Biochemist: This site on gluconokinase from Heteroderinae mixes greasy side chains with acidic and basic ones, so a binder has to cover hydrophobic surface without stranding charges. Ours is an antibody Fv, with heavy (HC) and light (LC) chains each numbered sequentially.

Target: MVLPSVIIIGGVCGSGKSTIGKELAERIGYAFLDADDLHTDEAKAKMGRAESLSDAERMPWLARISEILNANTDEKFVVACSALKRKYRSALLNGKRSERDKAIVMLVVPEEILRQRTAQRRGHFANTNLIPSQLDDLELPSQNEQEESRVVIVDGTQKVDEIVEESIRKTEN

Starting design: VH: DVQLQESGPGLVKPSQSLSLTCTVTGYSNPDYYQYNWIRQFPGNKLEWMGYIFNDGATFYNPSLKSRISITRDTSKNQFFLQLNSVTTEDTATYYCAIRQNPLDYWGQGTLVTVSA VL: DIVLTQSPTIMSVSPGEKVTLTCSASSSHSSHRHYWYQQKPGSSPKVWIYSKSKLASGVPARFSGSGSGTSYSLTISSMEAEDAASYFCLQNRFKSATFGGGTKLELK

The two are predicted to dock like this:
Amino acid sequence: MVLPSVIIIGGVCGSGKSTIGKELAERIGYAFLDADDLHTDEAKAKMGRAESLSDAERMPWLARISEILNANTDEKFVVACSALKRKYRSALLNGKRSERDKAIVMLVVPEEILRQRTAQRRGHFANTNLIPSQLDDLELPSQNEQEESRVVIVDGTQKVDEIVEESIRKTEN
Amino acid sequence: DVQLQESGPGLVKPSQSLSLTCTVTGYSNPDYYQYNWIRQFPGNKLEWMGYIFNDGATFYNPSLKSRISITRDTSKNQFFLQLNSVTTEDTATYYCAIRQNPLDYWGQGTLVTVSA
Amino acid sequence: DIVLTQSPTIMSVSPGEKVTLTCSASSSHSSHRHYWYQQKPGSSPKVWIYSKSKLASGVPARFSGSGSGTSYSLTISSMEAEDAASYFCLQNRFKSATFGGGTKLELK
């Protein structure tokens, strides 16, 4: 069984991307990259005011993440990145690494649980007020997308261990 | 071979700005994405100061964020450090470095003394 | 904010002895971006060990790295004169990096 060298954990704010990503990375021995760390201070301030980012604002950020992955092809990564739209997922999958050497796990969580989780967080620049706009932006992977690329859906309400185990099973060849 | 060379004044007065240039020679670098400044204090402690990404985005050590600026001139293959409002505690050897995992390329370092 | 503490600050070791240098992080993190740098007098630091256990090109096989969570180490199985240098750990999180205070390794 061979894992992809890059596994991206996606979903709306509050879905558990960072928690699941860190646990998965530790379990499989991969480096962890939190894509939110690569936002500029200006972008973080905007999201802190509950203002959503446009495509024009997000595409340079996604390109920066992709360049890190492509510059470090001898290293394996788990990446926490919301990846809400199909075109964002395509941008993350493209590059020097084969598209089949990367996988995206989209965590799905009901809105009420998202609100509970984000209301408890401290020090994070995103807040509960971003959930409606991110849910509006969210394009769940279609059956075609899942068949044409390594993009899968995982129920984000499970226990951490169960989510990690399912993510491994669904991204293995 | 990639080579880096720091240049700039070796002596700066307190309350003034420290300005350094890193000149990169050797070959074109499509794979280099992080252009760093690091300093080493008397007593050998190292401090990462910040970097500029090849797209111009900057990431700074929080302890320096109010005083530091890193910029780049791709046409001259150079990048720059400006550190404002210096004190004698900013006396250090300043290194420029390009990070490409796993290898780093470092300049030889330049001593900057902050003294009245 | 991560603080990396290296101990001891200075270590004197006879040729042929096993050396273990330690690096302790102030908090646990799942990052595997732990590095060791070697610096000789008059020279800039060089990457010595990356991804906590992988040797940089040209590093002798007597060196090894290990660790997890908050505790990391660099080991030399048999000290040689050329190994006398200062060694720094680093933890890199892409948006920032933190160096340890260093250990000066001397030949006794």
């Amino acid at each position: 069984m061979v894992l992809p060298s890059v596994i991206i954990i996606g979903g709306v704010c509050g879905s558990g991307k960072s928690t699941i990503g860190k646990e998965l990375a530790e379990r499989i021995g991969y480096a962890f990259l939190d894509a939110d760390d690569l936002h500029t201070d200006e972008a973080k301030a905007k999201m802190g005011r509950a203002e959503s980012l446009s495509d024009a604002e997000r595409m340079p950020w996604l390109a920066r993440i992709s360049e890190i992955l492509n510059a470090n092809t001898d290293e394996k990564f788990v990446v926490a990145c919301s990846a809400l739209k199909r075109k964002y997922r395509s941008a993350l999958l493209n590059g020097k690494r084969s598209e089949r050497d990367k996988a995206i796990v989209m965590l799905v969580v009901p809105e009420e649980i998202l609100r509970q989780r984000t209301a408890q967080r401290r020090g994070h620049f995103a807040n509960t007020n971003l959930i409606p706009s991110q849910l509006d932006d969210l394009e769940l992977p279609s059956q075609n997308e899942q068949e044409e690329s390594r993009v899968v859906i995982v129920d984000g309400t499970q226990k951490v261990d169960e989510i990690v185990e399912e993510s491994i099973r669904k991204t293995e060849n | 071979d990639v080579q880096l060379q720091e240049s700039g004044p070796g002596l700066v007065k307190p309350s003034q700005s420290l300005s350094l240039t890193c000149t990169v020679t050797g070959y074109s670098n499509p794979d280099y994405y992080q252009y760093n400044w690091i300093r080493q204090f008397p007593g050998n402690k190292l401090e990462w100061m910040g970097y500029i990404f090849n797209d111009g985005a900057t990431f700074y050590n929080p302890s320096l964020k109010s005083r530091i600026s890193i910029t780049r001139d791709t046409s001259k293959n150079q990048f720059f450090l400006q550190l404002n409002s210096v004190t004698t505690e900013d006396t250090a050897t300043y290194y420029c470095a390009i990070r490409q995992n796993p290898l780093d390329y470092w300049g030889q370092g330049t001593l900057v003394t902050v003294s009245a | 904010d991560i603080v990396l503490t290296q101990s001891p600050t200075i270590m004197s070791v006879s040729p042929g002895e096993k050396v273990t240098l330690t690096c302790s992080a102030s908090s646990s993190h799942s990052s595997h971006r732990h590095y060791w740098y070697q610096q000789k007098p008059g020279s800039s630091p060089k990457v010595w060990i990356y991804s906590k256990s992988k040797l940089a090109s040209g590093v002798p096989a007597r060196f090894s790295g290990s660790g997890s969570g908050t505790s990391y180490s660099l080991t030399i199985s048999s000290m040689e004169a050329e190994d006398a240098a200062s060694y720094f750990c680093l933890q890199n999180r892409f948006k920032s990096a933190t160096f340890g205070g260093g250990t000066k390794l001397e030949l006794k």

Structural biologist: All structures and binding outcomes here are computed predictions, with nothing measured in an assay.

Biochemist: Evaluate the effect of HC F53E+N101Y on affinity.

Structural biologist: Predicted affinity drops sharply. HC F53 in CDR-H2 originally lies against target R64, E67 and I68, while HC N101 in CDR-H3 hydrogen-bonds to target N72 and E75. The mutant has no reliable placement. Putting a carboxylate beside target E67 may hurt, but so may the bulky tyrosine.

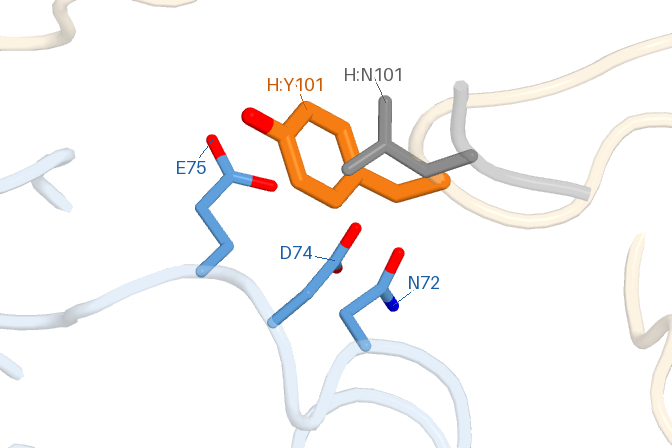
HC N101Y overlaid on the earlier pose near target N72, D74 and E75, with the old side chain gray, the new orange and the target's residues blue. Only one of the repeated predictions is pictured each time, with dashes for its possible hydrogen bonds; some don't hold up in repeat predictions, and the text doesn't count them.

Biochemist: Is HC D31F+D55G expected to enhance or reduce affinity?

Structural biologist: It is expected to reduce it greatly. HC D31 in CDR-H1 pairs with target K96, and HC D55 in CDR-H2 with target R64. Neither replacement can form a salt bridge, which may be why no trustworthy pose emerges.

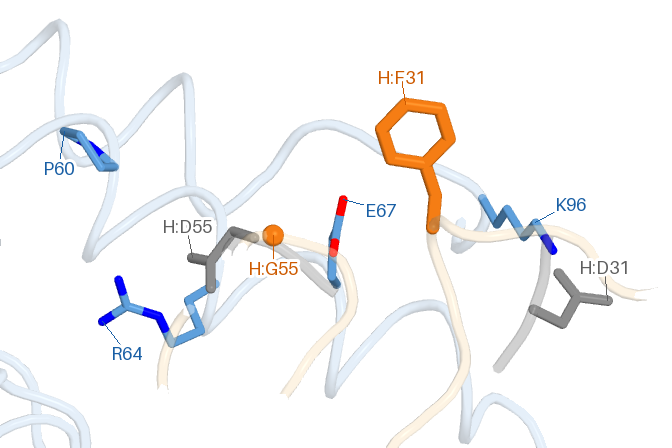
HC D31F+D55G overlaid on the earlier pose near target R64, E67 and K96.

Biochemist: Would HC Y51S+Q100R count as affinity-maturing?

Structural biologist: Yes, it is predicted to mature affinity, and both mutations carry forward. HC Y51 only grazes target L38, HC Q100 makes no lasting contact, and neither replacement engages the target steadily. The benefit may be indirect: HC N54 now packs against target E67 and HC F59 against target H39, while LC K95 swaps its salt bridge with target D37 for a hydrogen bond to that residue's backbone.

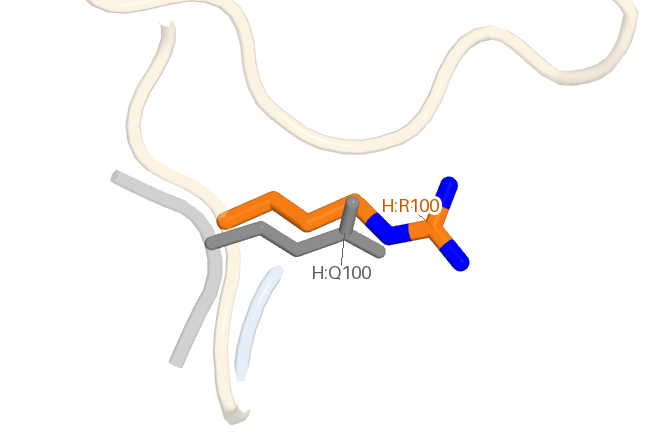
HC Q100R, with no target residue near enough to draw.

Biochemist: What is your estimate for HC N101L + LC K54R?

Structural biologist: It weakens binding, by this prediction. Leucine rests against target N72 as the asparagine does. In CDR-L2, the lysine merely brushes target D74, whereas arginine bonds to that backbone and pairs with target E75. These contacts don't explain the loss.

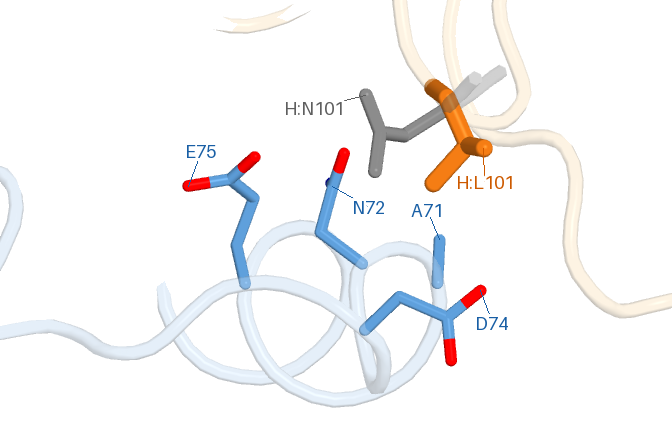
HC N101L near target A71, N72, D74 and E75.

Biochemist: Is LC S51N a gain-of-binding mutant?

Structural biologist: No, predicted binding is neutral. The amide takes over this CDR-L2 serine's hydrogen bond to target E75, so the serine stays.

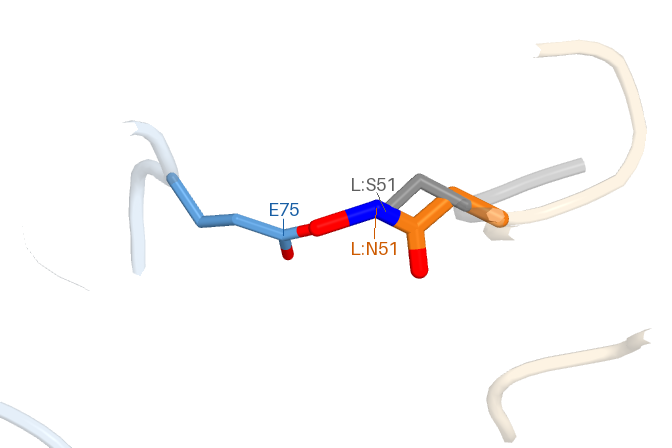
LC S51N beside target E75.

Biochemist: Choose a label for LC S51T: beneficial, detrimental or neutral.

Structural biologist: Neutral, as modelled. Threonine loses the bond and only skims target E75, suggesting that this bond contributes little.

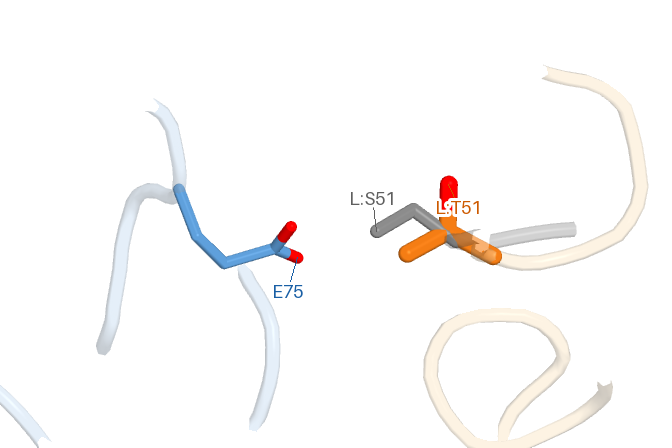
LC S51T beside target E75.

Biochemist: Evaluate HC D31T + LC S31N.

Structural biologist: There is no discernible effect on predicted affinity. Threonine gives up the salt bridge to target K96 and most of the packing against target A71. LC position 31 has no consistent contact either way. That bridge therefore looks dispensable.

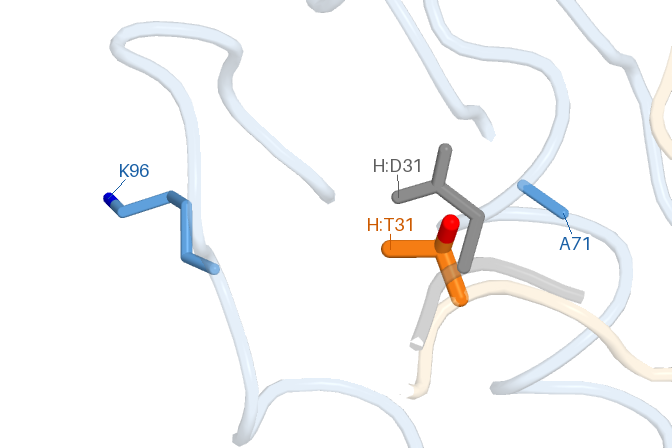
HC D31T near target A71 and K96.

Biochemist: Is HC Y32H + LC K95T expected to enhance or reduce affinity?

Structural biologist: It is expected to do neither. HC position 32 stays unengaged. In CDR-L3, threonine loses the lysine's bond to the target D37 backbone, but removes a positive charge near target K44 and packs against target L38. Those changes may cancel.

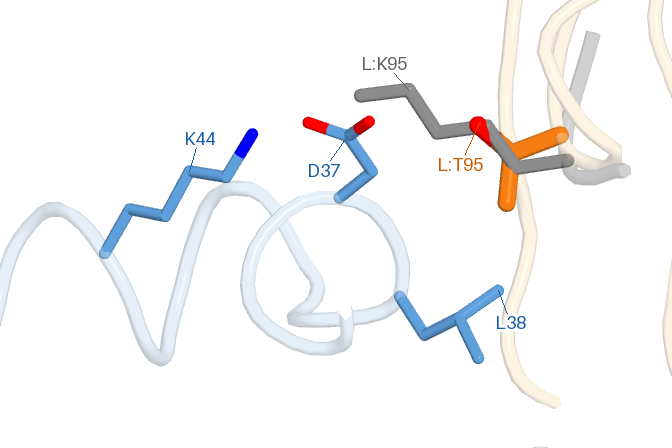
LC K95T near target D37, L38 and K44.

Biochemist: Would HC Y32E mature affinity?

Structural biologist: Yes, in the prediction, and it becomes the best design so far. Where tyrosine has no steady partner, glutamate forms a salt bridge with target K96, taking over from HC D31. HC Q34 gains packing against target A71 and HC F53 against target E67, though HC N101 stops packing against target N72. Since histidine brings no evident gain here, the negative charge probably matters.

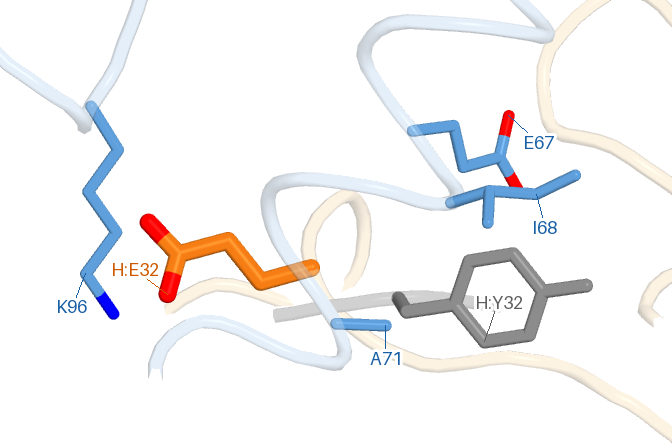
HC Y32E near target E67, I68, A71 and K96.

Biochemist: Does HC N101S strengthen, weaken or preserve binding?

Structural biologist: It preserves it, by this computed estimate, and is not adopted. Serine keeps the main-chain bond with target A71, trades the hydrogen bond to target N72 for packing, and bonds to target D74. Meanwhile LC K54 loses its bond to the target D74 backbone.

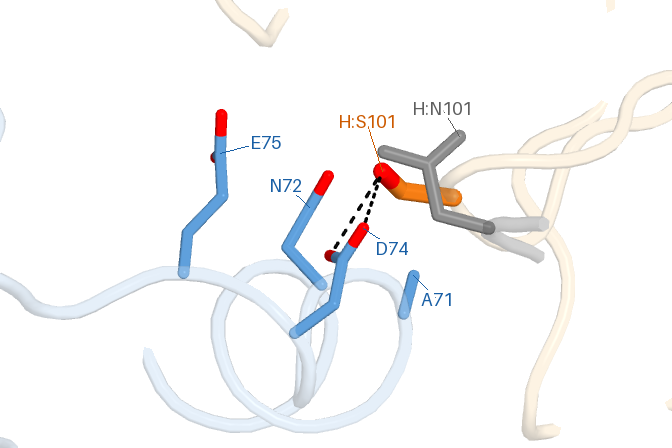
HC N101S near target A71, N72, D74 and E75.

Biochemist: Should HC F59N + LC S51V be considered a gain of binding?

Structural biologist: No, it is predicted to lose a great deal. The CDR-H2 phenylalanine covers target L38 and H39, the serine bonds to target E75, and neither replacement holds a contact. The bridge from HC E32 to target K96 also breaks, and HC D55 ends up near the like charge of target E67. Since LC S51T sheds the same hydrogen bond harmlessly, I suspect the missing ring, though valine isn't tested alone.

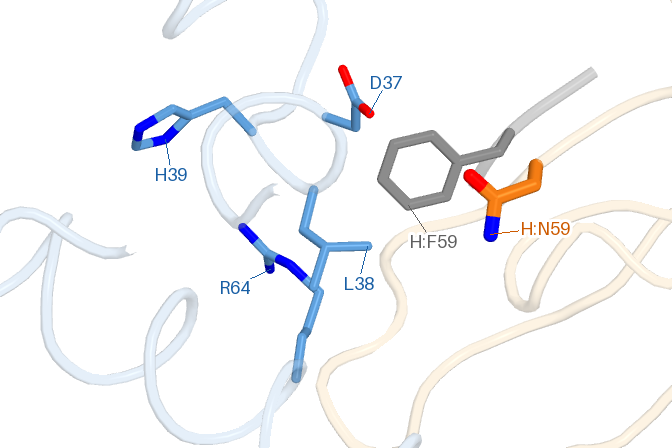
HC F59N near target D37, L38, H39 and R64.

Biochemist: Which label fits HC N101D + LC F94D?

Structural biologist: Strongly detrimental, as predicted. Beforehand, HC N101 bonds to target A71 and N72, and LC F94 in CDR-L3 nestles among target F32, L33, I68 and F77. Afterwards the model cannot place the antibody with confidence. One aspartate would face a hydrophobic patch and the other acidic target D74 and E75, so either could be responsible.

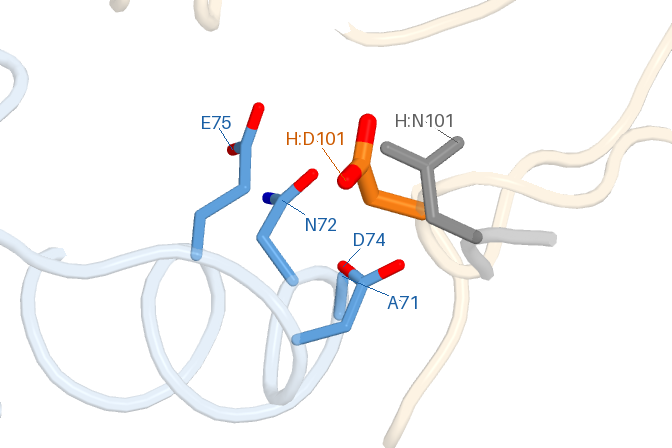
HC N101D overlaid on the earlier pose near target N72, D74 and E75.

Biochemist: Evaluate HC N101S + LC S30T.

Structural biologist: Predicted affinity increases, and both are kept. HC S101 again holds target A71, packs against target N72 instead of bonding to it, and bonds to target D74. In CDR-L1, threonine packs against target E26, where serine only brushes target Y30 and A31. HC N101S alone is neutral, so the gain seems to come from the threonine or the pairing.

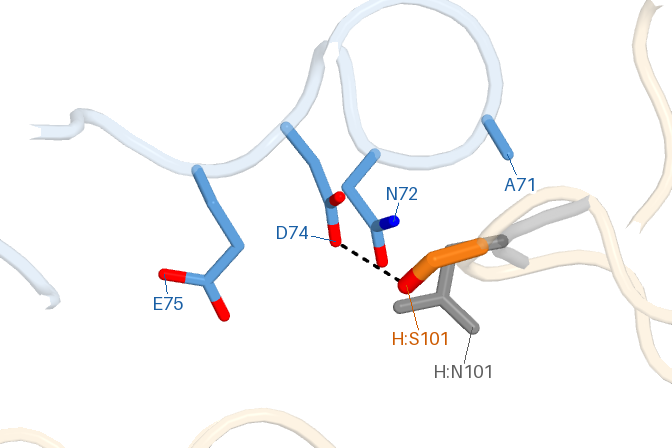
HC N101S near target A71, N72, D74 and E75.

Biochemist: Is LC T30S+R33Q expected to enhance or reduce affinity?

Structural biologist: It is expected to enhance it, and both carry forward. The restored serine only lightly touches target K22, E26 and F32. Glutamine gives up the arginine's salt bridge with target E75, keeps contact with target A31, and packs against target F32 while bonding to its backbone. The pose shifts: HC R100 bonds to the target A71 backbone and HC S101 to target N72 and E75, while HC N54 loses some contact with target E67. Only LC R33Q separates this from the neutral HC N101S mutant, so glutamine earns the credit, perhaps because its amide suits the target's strand backbone.

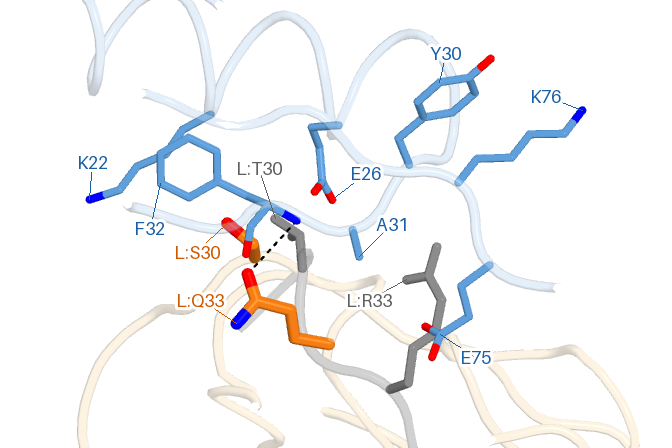
LC T30S+R33Q near target E26, A31, F32 and E75.

Biochemist: Which design is best overall?

Structural biologist: This last one, HC Y32E+Y51S+Q100R+N101S + LC R33Q. It is predicted to bind far better than the start, with a confidently modelled interface.

Final design: VH: DVQLQESGPGLVKPSQSLSLTCTVTGYSNPDEYQYNWIRQFPGNKLEWMGSIFNDGATFYNPSLKSRISITRDTSKNQFFLQLNSVTTEDTATYYCAIRRSPLDYWGQGTLVTVSA VL: DIVLTQSPTIMSVSPGEKVTLTCSASSSHSSHQHYWYQQKPGSSPKVWIYSKSKLASGVPARFSGSGSGTSYSLTISSMEAEDAASYFCLQNRFKSATFGGGTKLELK

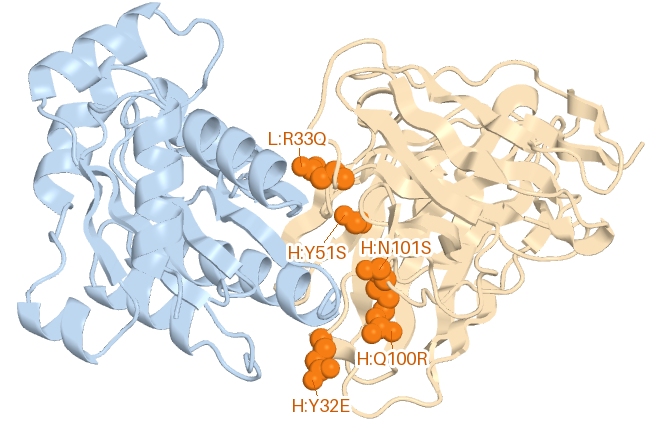
The whole final complex, with the target pale blue, the binder pale orange and side chains that differ from the start as orange spheres.

Biochemist: What does this target want from a binder?

Structural biologist: The predictions favor aromatic rings at HC F53, against target R64, E67 and I68; HC F59, against target L38 and H39; and LC F94, against target L33, I68 and F77. They favor acids facing the basic residues: HC D55 for target R64, and HC E32 for target K96 or, in the final pose, R97. Neutral hydrogen-bonding side chains suit LC 33, against the target F32 backbone, and HC 101, where serine or asparagine fits near target N72 and E75.

They argue against polar or charged replacements for the three rings, and against bulk or acid at HC 101, although all that evidence comes from paired mutations. An extra salt bridge alone is no reason to expect tighter binding.